Fitting a helical minibinder to a bacterial GST C-terminal domain-containing protein

The chemical problem at this site is to cover a patch of leucine, isoleucine and aromatic side chains while accommodating the charged residues and backbone groups around it. The target is a bacterial GST C-terminal domain-containing protein, and the binder is a helical minibinder of 75 residues. All structures and binding outcomes here are computed predictions, with no experiments behind them.

Target: MLKLDDGRLLPESNAILCWLGEGTSFVPADPFLRSRMLAWMFWEQNQHEAVIAVRGALRSYPSRRHLATPERMAELLERGHALLQVMEDRLAGHDWLVGDAISLADICLYGYTHTAGSKGGFDMARFPGIMRWLDRIAALPGYRGLTA

Starting binder: MMSEEDEERIQRELEKAFREAIPNFDENPEGEKLRAQFELLFFLYAPELDGDDEEAEEFLREMIEAIRELFRRAR

A model of the two together, with the target as the first chain:
């Protein structure tokens, strides 16, 4: 929750991304493209995170391993591949999730997607559009890649 | 134009802010996600500031404040 200079608080991390991105090129000026950007960000919060992040945490953190039953891990794998396919359906033919330039949608979805293979165990070879998109982001000037 | 030394400093400052705000950072996947998002946003935006180091430092300060407040949630 972000506390503004006047003491007001901003809820939710995606709302904070919108606040920080205001006035930058990462928030499209076109209201339709901005609405598409927001749709991806809401989808990340309600659907993508609930599967991708959860499977990653169950595989990565010893304190949570007791929660990683074979049935749960198989369900999360299947659901996660379905969610990644939604991203792939867009990225197979486009450079970015929204319009023709990087936006907060890409910044938002990069967070859990860039470690989906290494931490979540998802078969990323099935999603060449996503893999090209990750490589494109990792190659941006000034960006150094974050922790694996 | 930002030097490699400045980029490393910025990454260290953001990481420090996340670790200070999240006591169990290494086991908090939201912390890792937010670190990736904030670093990506900063390094995409800083070149748009056309070498204005003061404006870039102000943006960094705003990010660090946002990180510090994220984990004071009352929910």

The binder's second helix lies across the patch, with the third alongside and the first at the edge. Each mutant is built on the best design so far, which I call the reference. Changes are always in the binder, and target residues are identified as such.

Benchmarked against the starting reference, E39K+L40R ranks far lower for predicted binding. In the middle of helix 2, L40 rests against target I107, Y110, I137 and Y143. Arginine hydrogen-bonds to the backbone of target I137 but gives up I107 and Y110, while K39 newly reaches target L146. Putting a charge among greasy side chains is the likely cost, though K39 may contribute.

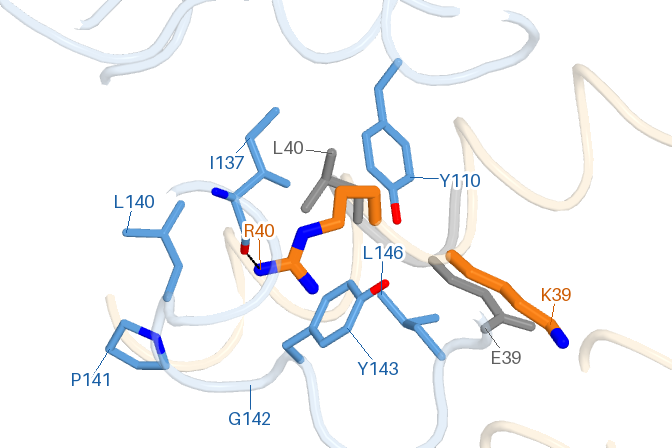
L40R and E39K near target Y110, I137, Y143 and L146, with old side chains in gray, new ones in orange and target residues in blue. In every panel, a dashed line is a polar contact in that particular model; the text counts only contacts that most of the models share.

Versus the reference, F43M+E65K is predicted to bind about equally well. Position 43, on helix 2, moves its contact from target G142 to Y143 and R144, so a flexible nonpolar side chain seems acceptable along this stretch. Position 65, on helix 3, hardly meets the target in either form. The reference stays.

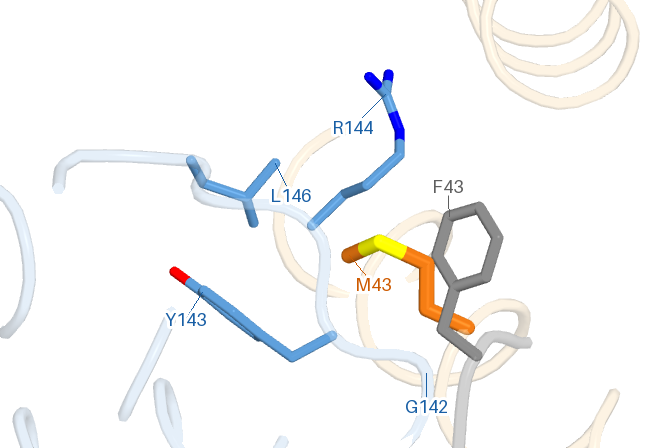
F43M beside target G142, Y143 and R144.

For Q37F+E65V, the predicted strength of binding shrinks sharply. Q37, on helix 2, sits among target L17, I107 and C108 and hydrogen-bonds to the C108 backbone. Phenylalanine cannot make that bond, and it trades target I107 for S13. Since V65 has no lasting contact, I suspect the ring, which replaces an amide that suits a polar spot within the patch.

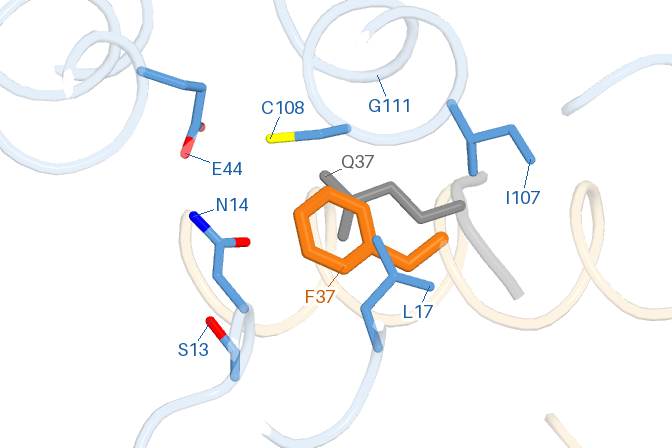
Q37F among target S13, L17, I107 and C108.

L14I+P47Q renders the binder stickier toward the target in the prediction, and becomes the reference. Position 14, on helix 1, stays out of the interface. Late in helix 2, glutamine reaches target P141, which proline did not, and elsewhere the binder's F38 picks up target I16. Removing a proline may also steady the helix, but the two changes cannot be credited separately.

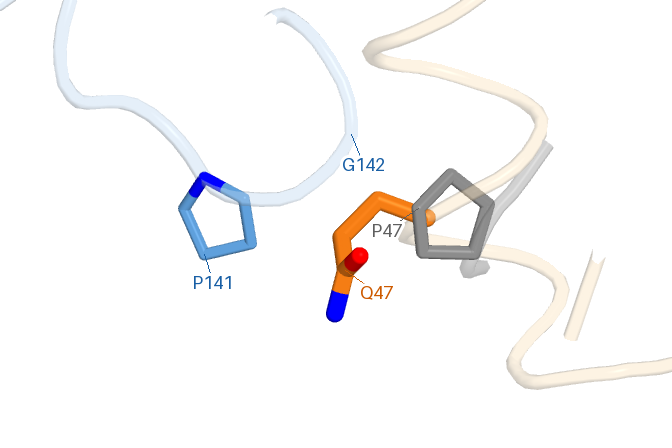
P47Q next to target P141 and G142.

The predicted call on A36M+L44W is greatly reduced binding. Both are on helix 2. Alanine only grazes target Y110 and H114, whereas methionine spreads across these and G111, Y143 and L146. Tryptophan keeps leucine's contacts with target F26, I102 and L140 but exchanges I107 for W96. The salt bridge from the binder's E32 to target K119 also disappears, so the added bulk may keep the helix from seating properly.

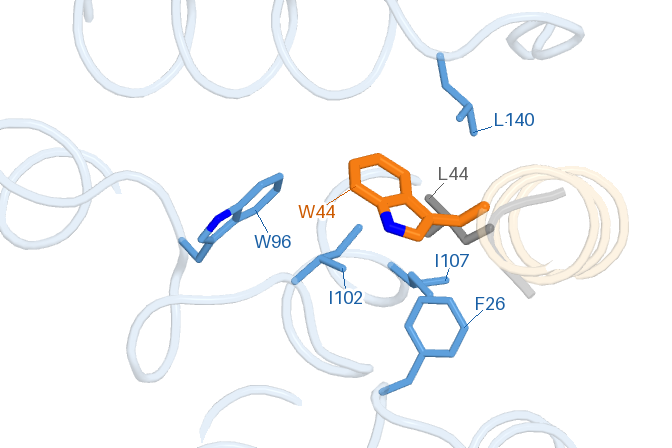
L44W among target F26, W96, I102, I107 and L140.

For Q47E+A66I, expected affinity relative to the reference stays about level. Glutamate touches target P141 just as glutamine does, suggesting that this contact does not need the amide. On helix 3, isoleucine rests on target L2 and L20, where alanine only brushed W19 and L20. The extra packing brings no net gain, and neither change is kept.

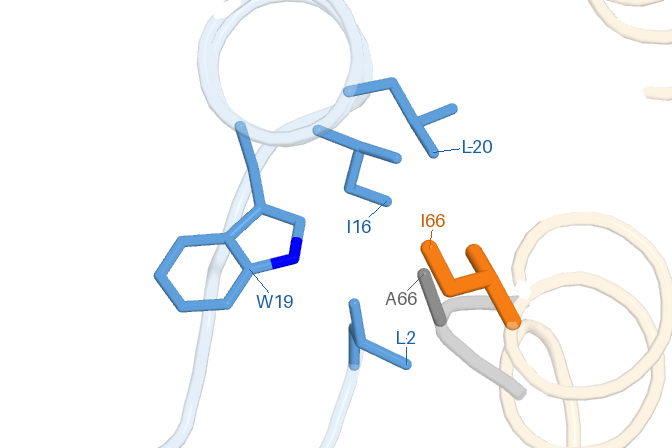
A66I near target L2, W19 and L20.

Benchmarked against the reference, L34Q+L44W ranks far lower for predicted binding. On helix 2, Q34 keeps leucine's contact with target S13 and adds a hydrogen bond to it. W44 again reaches target W96 and loses I107. Two large losses now share this tryptophan, which suggests that it is too big for the pocket, although it is never tried alone.

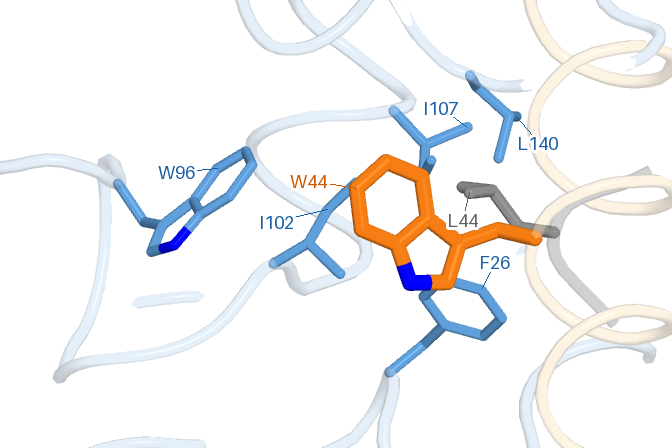
L44W with target F26, W96, I107 and L140 around it.

Versus the reference, E27K+A66G is predicted to bind worse. In the loop before helix 2, position 27 switches its backbone hydrogen bond from target R64 to Y61, and lysine lies against that ring. G66 only skims target L2. The contacts explain little here. Reversing a charge near an arginine could hurt, as could putting glycine in a helix.

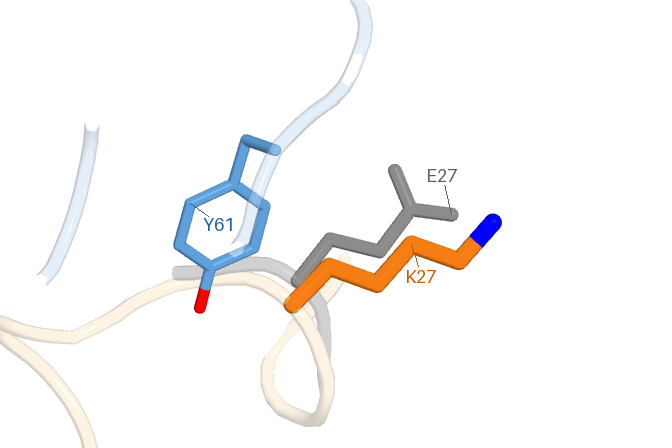
E27K beside target Y61, with the old binder overlaid on the new pose.

For E62K+L70Q, the predicted strength of binding grows, so both helix 3 changes join the reference. E62 is only loosely in touch with target W19 and L20, while lysine lies against both, plausibly using its long hydrocarbon stem. Q70 keeps target P11 but lets go of I16, and a polar residue may suit this rim position. The binder's A66 also settles onto target W19. Either change could be responsible.

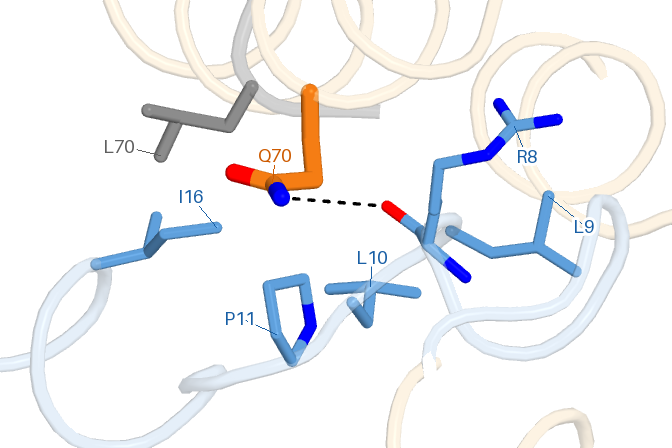
L70Q near target P11 and I16.

E7A+Q11M leaves the modelled binder about as sticky toward the target as the reference, and is not kept. On helix 1, position 7 shifts from target G145 to R144. Methionine loses Q11's hydrogen bond to the backbone of target G145, along with its packing on G145 and L146. These peripheral contacts appear dispensable.

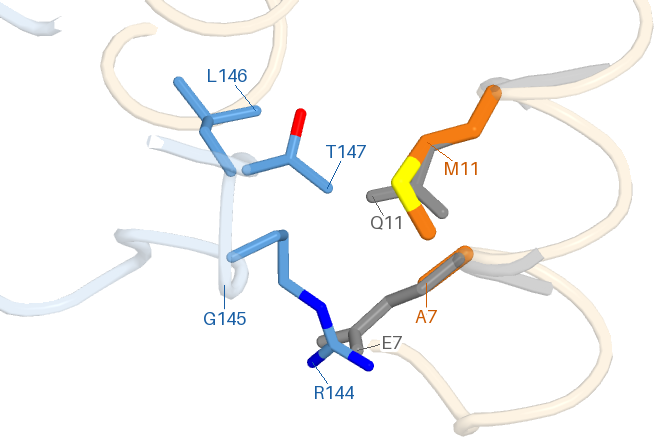
Q11M and E7A alongside target R144, G145 and L146.

For E7L+F43Y, the predicted call is reduced binding. L7 meets target G142 and R144 instead of G145. Tyrosine gives up phenylalanine's contacts with target G142, G145 and L146 and rests only on Y143. Its hydroxyl may fit poorly here, but the earlier methionine also left target G142 without a net penalty, and L7 could share the blame.

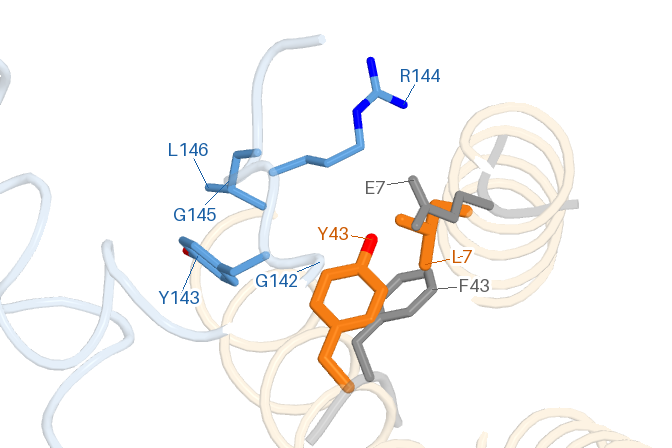
F43Y and E7L along target G142, Y143, R144, G145 and L146.

For E27L+K33R, expected affinity stays about level, so the reference stands. On helix 2, arginine preserves K33's salt bridge to target E44 and its packing on G111 and Y112, adding a bridge to E49 and a hydrogen bond to S13. Either cation seems to serve. L27 makes the same backbone switch to target Y61 as K27 did, so that switch alone probably does not explain the earlier loss.

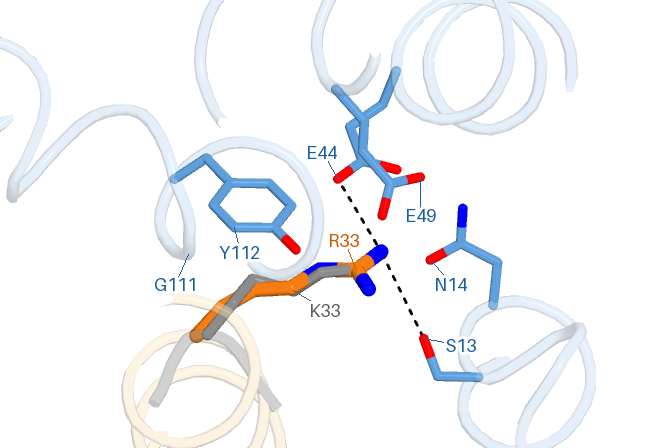
K33R among target S13, E44, E49, G111 and Y112.

Benchmarked against the reference, E30S+L40Q ranks lower for predicted binding. Serine removes a negative charge on helix 2 near target E49, which should be welcome. Q40, however, leaves target I107, Y110, I137 and L146 for Y143 and hydrogen bonds to the G142 and R144 backbone, and the whole binder shifts. As with arginine, polar bonds seem a poor substitute for leucine's packing.

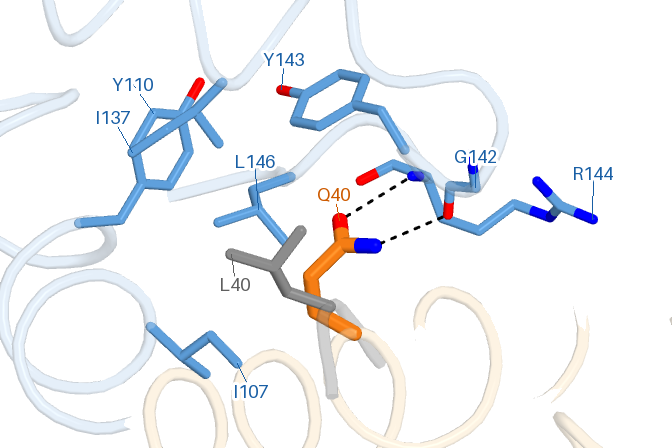
L40Q near target I107, Y110, I137, G142, Y143 and R144.

Versus the reference, K33I+A66I is predicted to bind worse. I33 still rests on target G111 and Y112 but cannot pair with E44. I66 trades target W19 for I16 and L20. Because A66I appeared in a neutral mutant on an earlier reference, the missing salt bridge is the likelier cause.

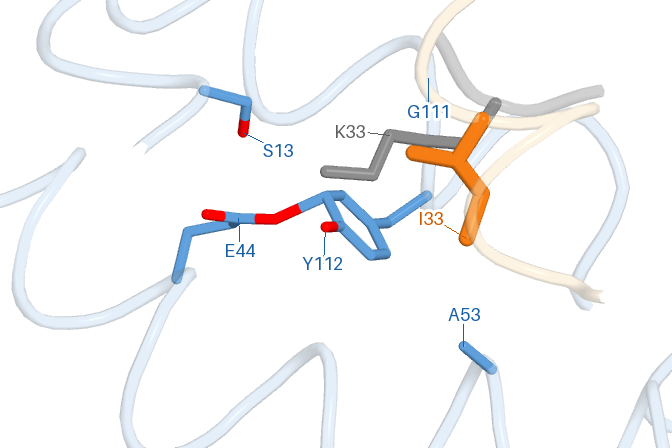
K33I beside target E44, G111 and Y112.

For Q11I+F38L, the predicted strength of binding holds about steady, and the reference is unchanged. I11 drops the hydrogen bond to target G145 and touches R144 instead. On helix 2, leucine retains target I16 but loses the ring's reach to L17 and L20. The binder's Q37 picks up target L17, which may partly compensate.

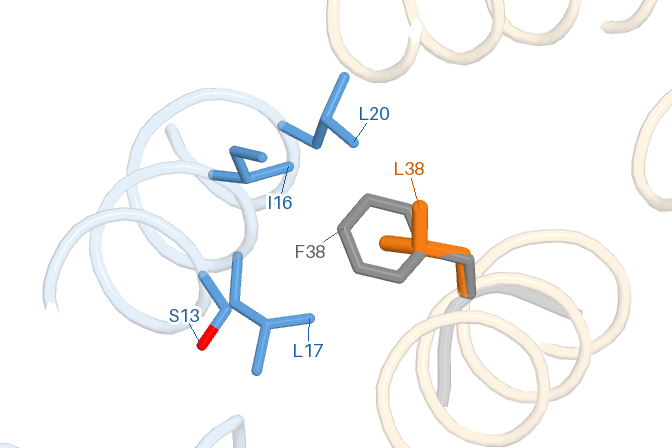
F38L near target I16, L17 and L20.

I22K+D26A renders the binder less sticky toward the target in the prediction. Both sit in the loop between helices 1 and 2. Lysine loses isoleucine's contact with target L10, and alanine loses aspartate's faint touch on target Y61. The lost nonpolar contact may matter, or the loop may hold its shape less well.

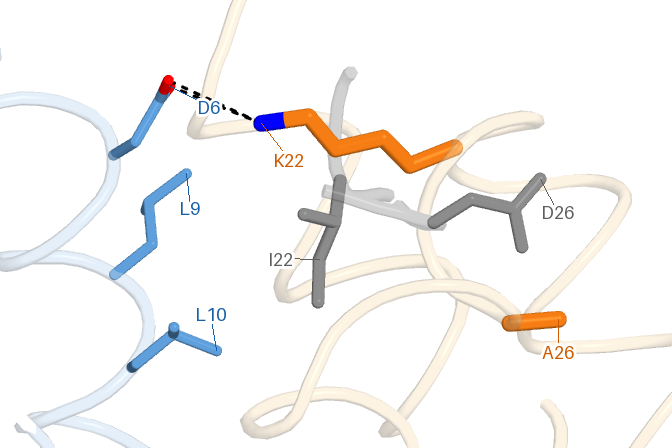
I22K and D26A with target D6, L9 and L10.

The best design overall carries L14I+P47Q+E62K+L70Q. It ranks far above the start for predicted binding, and its modelled interface is a confident one.

Final binder: MMSEEDEERIQREIEKAFREAIPNFDENPEGEKLRAQFELLFFLYAQELDGDDEEAEEFLRKMIEAIREQFRRAR

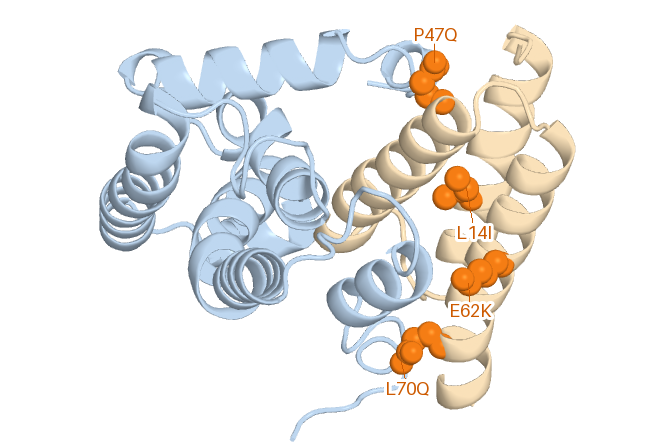
The whole final complex, with the target in pale blue, the binder in pale orange and the side chains that differ from the start as orange spheres.

For this target, the predictions favor a nonpolar face on helix 2, with leucine at 40 against target I107, Y110 and I137, and leucine at 44 against target F26, I107 and L140. L41, Y45, F59 and M63 extend that surface over target L20 and F26, though none was varied. Positions 38 and 43 appear more forgiving, accepting leucine and methionine respectively. The favored polar anchors are glutamine at 37 for the backbone of target C108 and lysine or arginine at 33 for target E44. Around the rim, the predictions prefer Q47, K62 and Q70, in combination with I14, and keeping I22 in the loop.

The changes to avoid, all inferred from paired changes, are a polar or charged side chain at 40, tryptophan at 44, an aromatic ring at 37 and loss of the positive charge at 33. Glycine at 66, lysine at 27 and tyrosine at 43 are also suspect. Extra contacts do not reliably raise predicted affinity here, especially when they displace these core interactions.